The target is the antitoxin StbD: MANSFTARRQASLDQAERTGRANYHVAVSSRRTSSGTVPTLKVTRLSDERVIYPFQGHADMPFFENAQAAEDYAQAYGLQLVDGDIAVPE

The starting binder is a nanobody, numbered sequentially along its chain: QVQLQESGGGLVQPGGSLRLSCAASGFTIGNSAVSWVRQAPGEGREWVSSITAGAGNTYYADSVKGRFTIARDNVKNTLYLLMDSLKSDDTAVYYCARNDVLTNSESWGQGTQVTVSS

Modelled complex:
């Protein structure tokens, strides 16, 4: 239950409800391969502990030059998945 | 059953241009992230470029930025690499590649040779 300061609490609740991102965990890393560096990503919806990513039939991760590029991609993609999941509530 | 087949390589002078093609089967190229990688003689593989699923965001190795363009044709299910201002350092076998995150396996074709003669 978030609270403390009225204005901050209201802004925090509005942010969480509006985006709903606080209901998700986005775990980001990478692994090096002979063809480049591959992003790794796990997205979990916390309310029911459902793994949103990876899933059967998901899009493949591209290769990148280094870990920073791969992890930046995984973070952005993970947030895109979160926003997409929020947009189709239920 | 994923298959990738590269073509379009050849011998070219420095400063020249080539277009590489990668015909894909067993998956829809527009729904996947696909990449070009290359391997020069005696070297390990070097990542060159990637294009993402959907909107098709593009990424390039610093060594090729401004000279190479990755593109795809979803109707032909084909990935392209448009190479301009070629240098001798670009001499390599070029592969198109994808990575299956669930199996941590890579798919690539037999490659196409690009030779930039000095």
């Amino acid at each position: 239950m978030a609270n403390s300061f009225t204005a901050r609490r209201q802004a925090s609740l509005d942010q969480a409800e509006r985006t709903g991102r606080a209901n998700y965990h986005v775990a980001v890393s990478s692994r090096r391969t002979s063809s480049g560096t591959v992003p790794t990503l796990k997205v979990t919806r916390l309310s029911d502990e459902r793994v949103i990513y990876p899933f059967q039939g998901h899009a493949d991760m591209p290769f990148f030059e280094n870990a920073q590029a791969a992890e930046d991609y995984a973070q952005a993609y993970g947030l895109q998945l979160v926003d997409g999941d929020i947009a189709v509530p239920e | 059953q994923v298959q990738l087949q590269e073509s379009g390589g050849g011998l070219v002078q420095p400063g020249g241009s080539l277009r590489l093609s990668c015909a894909a089967s067993g998956f829809t190229i527009g729904n996947s992230a696909v990449s070009w990688v290359r391997q020069a003689p005696g070297e390990g593989r070097e990542w060159v470029s990637s294009i993402t699923a959907g909107a098709g965001n593009t990424y390039y190795a610093d060594s090729v930025k401004g000279r190479f363009t990755i593109a795809r044709d979803n109707v032909k299910n084909t990935l392209y690499l448009l190479m301009d201002s070629l240098k001798s350092d670009d001499t390599a076998v070029y592969y198109c590649a994808r990575n299956d995150v669930l199996t941590n396996s890579e798919s690539w074709g037999q490659g196409t040779q690009v030779t930039v003669s000095s």

All structures and outcomes here come from computational prediction, not from an assay.

## Trial 1: Ala33 and Leu102

Q: What does Ala33Leu/Leu102Val, in the binder's CDR1 and CDR3 loops, do?

A: It is predicted to diminish binding sharply. In the starting design, Ala33 rests against target Pro62 and Leu102 against target His58. The variant cannot be placed reliably on the target. Leucine may be too large beside the proline, but either swap could be responsible. The starting design remains the parent, the best so far.

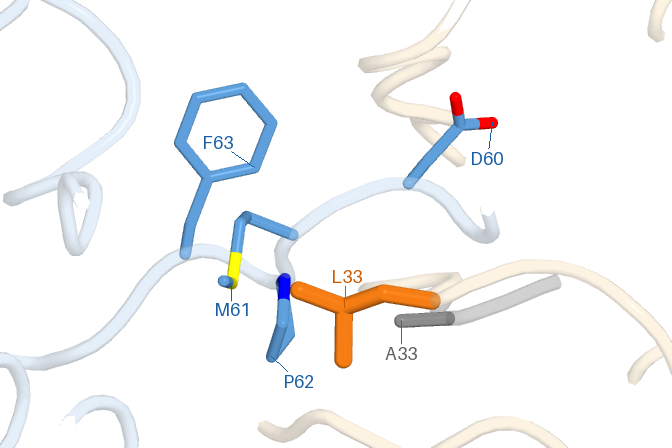
Ala33Leu overlaid on the parent's pose near target Pro62 and Phe63, with the old side chain gray, the new one orange and target residues blue. Only one of the repeated predictions is pictured each time, with dashes for its possible hydrogen bonds; a bond that most other predictions lack is treated as absent in the text.

## Trial 2: Asn99 and Val101

Q: How does the binder fare with Asn99Val/Val101Ala in CDR3?

A: The pair is predicted to boost binding. Val99 gives up asparagine's hydrogen bond to target Arg31, keeps its contacts with target Val38 and Phe63, and adds packing and a backbone hydrogen bond with target Met61. Residue 101 moves from that methionine to target Pro54 and Ala59, bonding to the latter's backbone.

Binder Leu102 also gains contacts, although Glu106 loses its hydrogen bonds to target Thr33 and Ser35. The loop seems to lie more snugly along the target backbone. Both swaps carry forward.

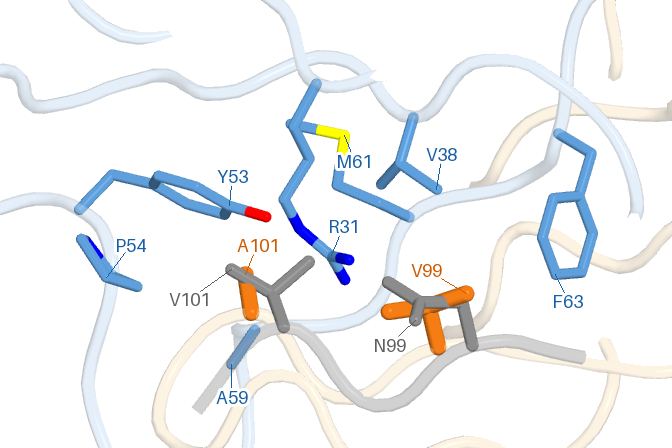
Asn99Val/Val101Ala with target Val38, Ala59, Met61 and Phe63.

## Trial 3: Ser32 and Ser50

Q: What happens with Ser32Tyr/Ser50Gly in CDR1 and CDR2?

A: Predicted binding diminishes greatly, so the parent stays. Binder Ser32 only grazes target Asp60, while Ser50 hydrogen-bonds to the backbone of target Phe63. Glycine has no hydroxyl to offer there, a plausible cost, but the variant yields no dependable structure to check.

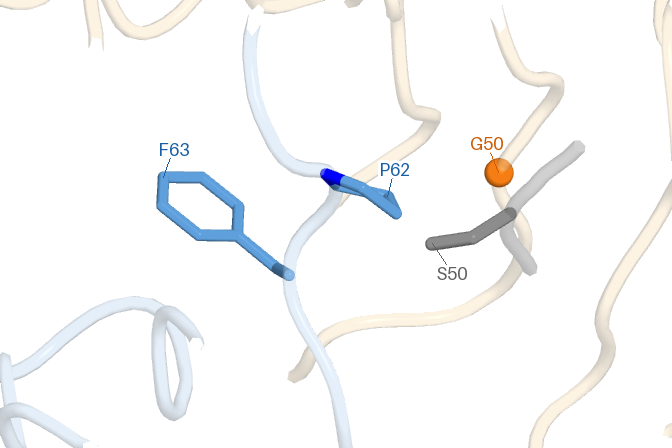
Ser50Gly beside target Pro62 and Phe63.

## Trial 4: Ala55 and Arg98

Q: What comes of Ala55Pro/Arg98Asn in CDR2 and CDR3?

A: A boost in binding is predicted, and this becomes the parent. Binder residue 55 makes no lasting target contact in either form. Arg98 lies against target Asp60, whereas Asn98 just brushes it and target Met61. These contacts do not explain the gain, though proline might stiffen CDR2.

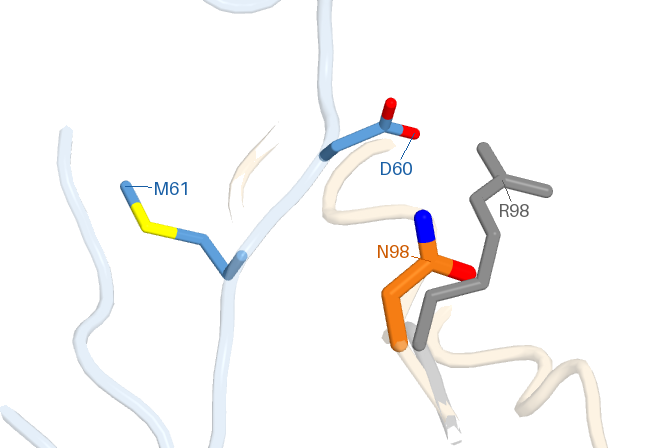
Arg98Asn beside target Asp60 and Met61.

## Trial 5: Ser35 and Tyr59

Q: How does the binder respond to Ser35Gly/Tyr59Ile?

A: These swaps are predicted to diminish binding severely and are dropped. Ser35 in CDR1 touches target Phe63 and hydrogen-bonds to its backbone, while Tyr59 in CDR2 leans on target Phe64. Losing a hydroxyl and an aromatic ring together may be why no convincing complex emerges.

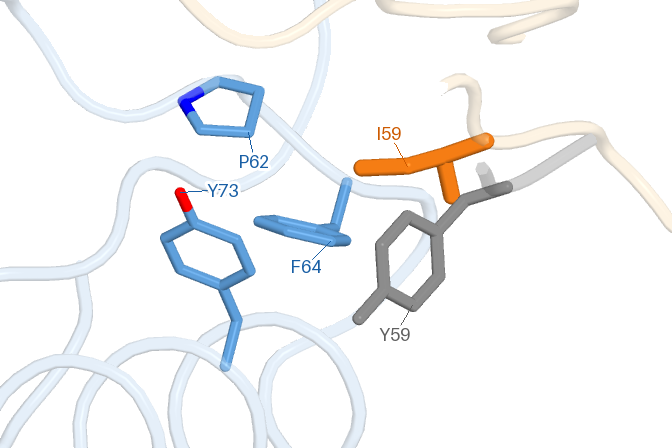
Tyr59Ile near target Phe64 and Tyr73.

## Trial 6: Ala33 and Thr52

Q: What about Ala33Leu/Thr52Ser in CDR1 and CDR2?

A: Binding is predicted to diminish steeply, leaving the parent in place. Binder Ala33 nestles against target Met61 and Pro62, and Thr52 meets target Tyr73. As with the earlier Leu33 variant, the binder's placement becomes uncertain, which suggests that position 33 has little spare room.

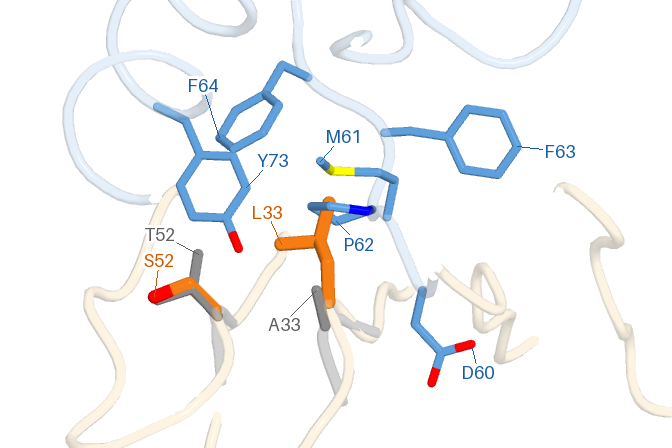
Ala33Leu/Thr52Ser overlaid on the parent's pose, with target Met61, Pro62 and Tyr73.

## Trial 7: Asp100 and Leu102

Q: Where does Asp100Leu/Leu102Val in CDR3 lead?

A: It leads to greatly diminished predicted binding, and neither swap is kept. Asp100 hardly reaches target Ala59, while Leu100 lies on target Asp60. Leu102 covers target Pro54, Phe55, Gln56 and Ala59, but Val102 ends up at target Phe63. Binder Val99 and Ala101 both lose their backbone hydrogen bonds, so the cost probably reflects a displaced loop.

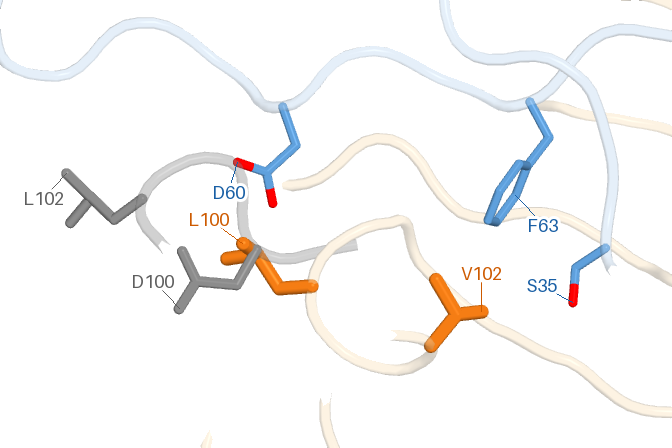
Asp100Leu/Leu102Val with target Ser35, Asp60 and Phe63, the parent overlaid on the new pose.

## Trial 8: Ser35 and Ala101

Q: What is the effect of Ser35Phe/Ala101Asn in CDR1 and CDR3?

A: Modelled binding diminishes sharply, and the parent stands. Phenylalanine cannot reproduce serine's side-chain hydrogen bond to target Phe63. Binder Ala101 fits against target Tyr53 and Ala59, where asparagine would need more space. Crowding at either site is plausible, but there is no trustworthy pose to confirm it.

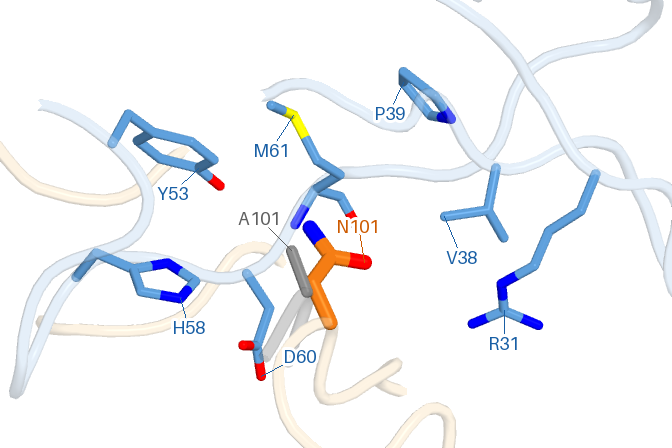
Ala101Asn among target Tyr53, His58, Asp60 and Met61.

## Trial 9: Tyr59 and Val99

Q: How does Tyr59Leu/Val99Trp, in CDR2 and CDR3, compare with the parent?

A: It is predicted to diminish binding and is set aside. Leu59 still touches target Phe64. Trp99 retains valine's contacts and also reaches target Arg31 and Thr33. Among other shifts, binder Asn104 loses its hydrogen bond to target Arg31, so the big ring may gain its contacts at a neighbor's expense.

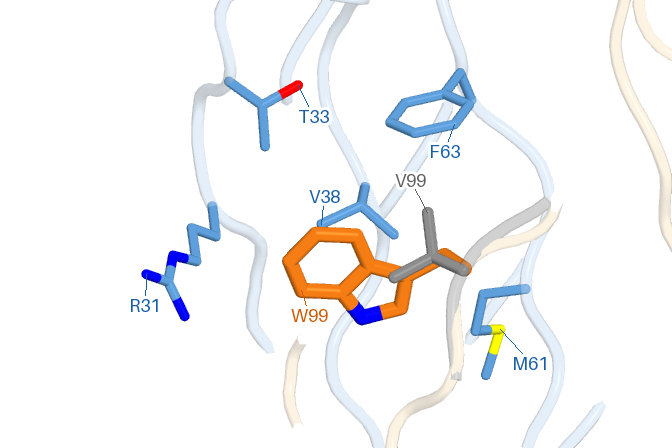
Val99Trp with target Arg31, Thr33, Val38 and Phe63.

## Trial 10: Acidic side chains at 35 and 106

Q: What does Ser35Glu/Glu106Asp do to the binder?

A: The prediction is heavily diminished binding with no settled pose, so the parent is retained. Binder Ser35 and CDR3's Glu106 both touch target Phe63. Glutamate at 35 would bring a charge against that nonpolar ring, while the shorter aspartate at 106 might fall out of reach.

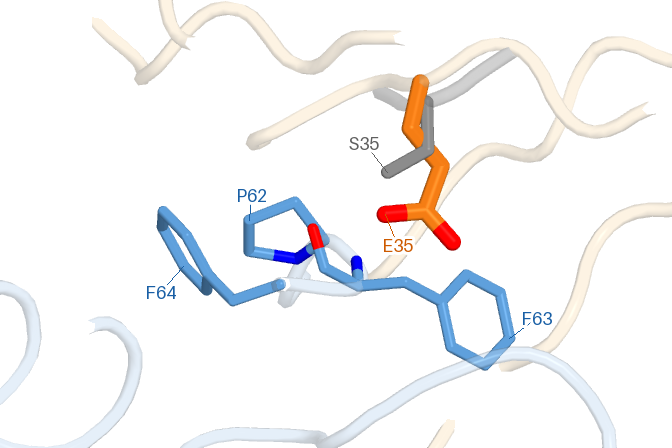
Ser35Glu overlaid on the parent's pose, near target Pro62, Phe63 and Phe64.

## Trial 11: Neutral side chains at 35 and 106

Q: And Ser35Trp/Glu106Ser at the same binder positions?

A: This too is predicted to diminish binding greatly and is discarded. No reliable complex is found. Tryptophan probably cannot fit where serine meets the backbone of target Phe63, and Ser106 offers less surface to that residue than glutamate does.

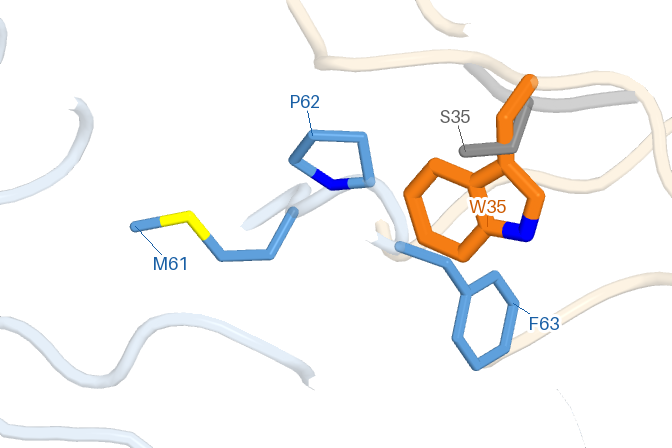
Ser35Trp overlaid on the parent's pose, near target Met61, Pro62 and Phe63.

## Trial 12: Asn98 and Asn104

Q: How does Asn98Arg/Asn104Gly play out in CDR3?

A: Computed binding diminishes, and the parent is unchanged. Arg98 turns a faint contact with target Asp60 into a salt bridge. Meanwhile, Gly104 barely reaches target Arg31, which Asn104 both lies against and hydrogen-bonds. A new salt bridge evidently does not guarantee a net gain.

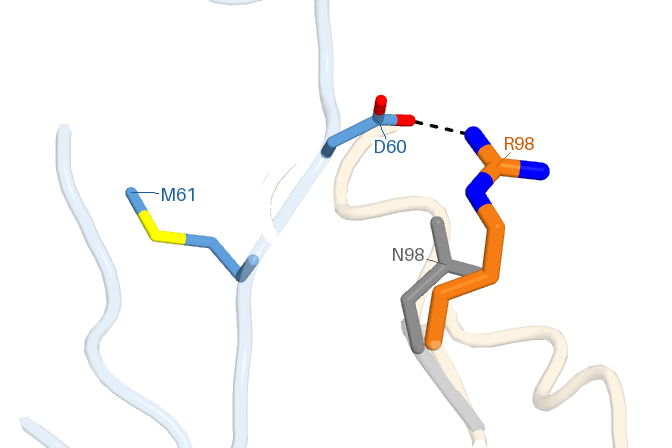
Asn98Arg beside target Asp60 and Met61.

## Trial 13: Tyr59 and Glu106

Q: What follows from Tyr59Val/Glu106Tyr in CDR2 and CDR3?

A: The swaps are expected to diminish binding severely, and neither carries forward. In the parent, Tyr59 contacts target Phe64 and Glu106 contacts target Phe63. Valine may be too short for the first role or tyrosine too bulky for the second, but the variant's pose is too uncertain to tell.

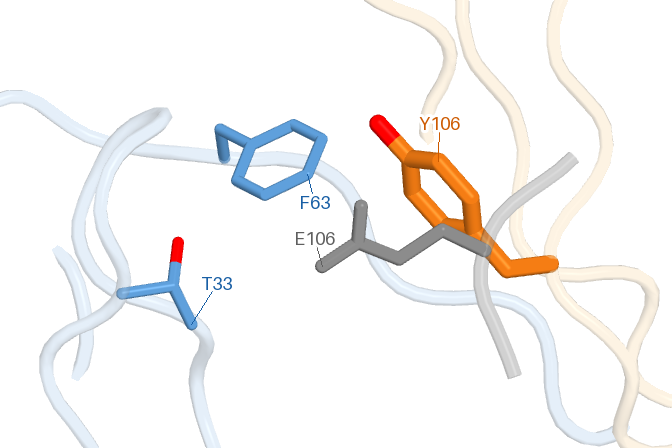
Glu106Tyr overlaid on the parent's pose, with target Thr33 and Phe63.

## Trial 14: Leu102 and Asn104

Q: What happens when Leu102Tyr/Asn104Trp puts aromatic rings in CDR3?

A: Binding is predicted to diminish, so the parent holds. Tyr102 keeps leucine's contacts with target Pro54, Phe55 and Gln56 but loses target Ala59. Trp104 lies against target Arg31 and Thr40 without asparagine's hydrogen bond to the arginine. Extra surface seems a poor substitute for those interactions.

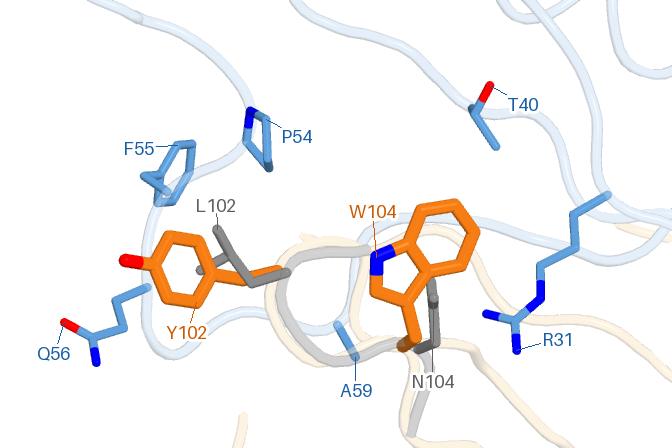
Leu102Tyr/Asn104Trp with target Arg31, Thr40, Phe55 and Ala59.

## Trial 15: Val34 and Thr52

Q: What about Val34Leu/Thr52Ser in CDR1 and CDR2?

A: Together they are predicted to boost binding, giving a new parent. Their own contacts hardly change: residue 34 still skims target Pro62, and residue 52 still meets target Tyr73.

Elsewhere, binder Ser50 gains contact with target Phe64 and binder Tyr59 with target Tyr73. Binder Asp62 no longer sits near the like charge of target Glu65, though Val99 loses its packing against target Met61. A subtle reseating of the binder may explain the gain.

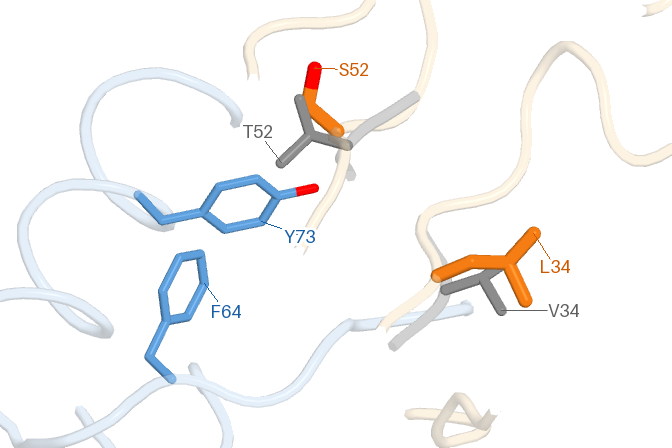
Val34Leu/Thr52Ser with target Phe64 and Tyr73.

## Trial 16: Leu34 and Val99

Q: How does the binder fare with Leu34Val/Val99Arg?

A: Predicted binding diminishes steeply, and both swaps are dropped. Leu34 has only a glancing contact with target Pro62, but Val99 sits against target Val38 and Phe63. Arginine would put a long, charged side chain on that nonpolar patch, near target Arg31. It is the likelier culprit, although no credible pose shows this.

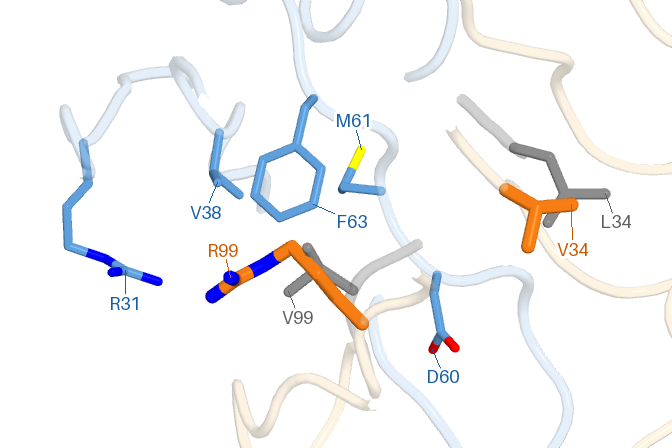
Leu34Val/Val99Arg with target Arg31, Val38 and Phe63.

## Trial 17: Val99 and Asn104

Q: What does Val99Phe/Asn104Gly do in CDR3?

A: It is predicted to diminish binding greatly, so the parent stays. Phe99 keeps valine's contacts and extends to target Arg31, while Gly104 loses the hydrogen bond to that residue. Binder Glu106 regains hydrogen bonds, but binder Trp108 leaves target Ser35 and Phe63, and Ser50 leaves target Phe64. The disturbance appears to spread well beyond the swaps.

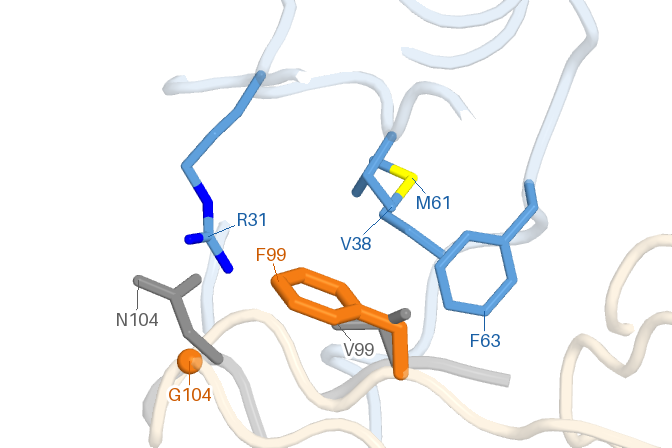
Val99Phe/Asn104Gly with target Arg31, Val38, Met61 and Phe63.

## What StbD wants from a binder

The best design comes from trial 15 and carries Val34Leu/Thr52Ser/Ala55Pro/Arg98Asn/Asn99Val/Val101Ala. Its predicted binding is far better than the starting design's, with moderate confidence in the modelled interface.

Its sequence is: QVQLQESGGGLVQPGGSLRLSCAASGFTIGNSALSWVRQAPGEGREWVSSISAGPGNTYYADSVKGRFTIARDNVKNTLYLLMDSLKSDDTAVYYCANVDALTNSESWGQGTQVTVSS

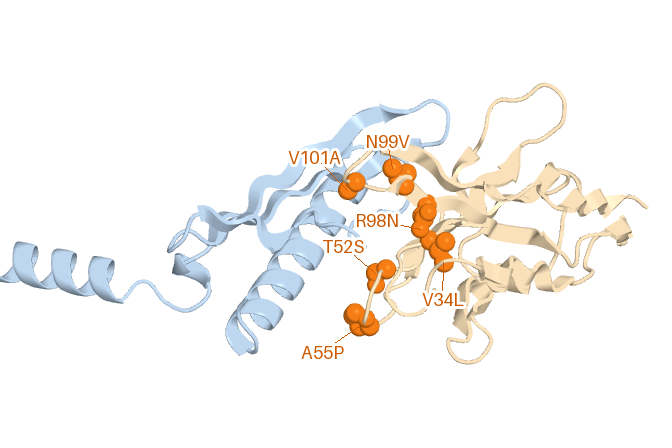
The final complex, with the target pale blue, the binder pale orange and side chains that differ from the start as orange spheres.

The predictions favor a binder that surrounds target Phe63. Binder Ser35, Trp47 and Ser50 hydrogen-bond to its backbone, while Ala97, Val99, Glu106 and Trp108 pack around it. Nearby, they favor a small Ala33 against target Pro62 and an aromatic Tyr59 against target Phe64 and Tyr73.

In CDR3, the preference is for compact, nonpolar Val99 and Ala101, whose backbones pair with target Met61 and Ala59. Leucine at 102 covers the target loop around Phe55, and asparagine at 104 supplies a hydrogen bond to target Arg31.

Since swaps come in pairs, single-position lessons remain inferences. Still, the predictions argue against replacing binder Ser35, enlarging Ala33, putting bulk or positive charge at 99, or giving up Tyr59, Leu102, Asn104 or Glu106.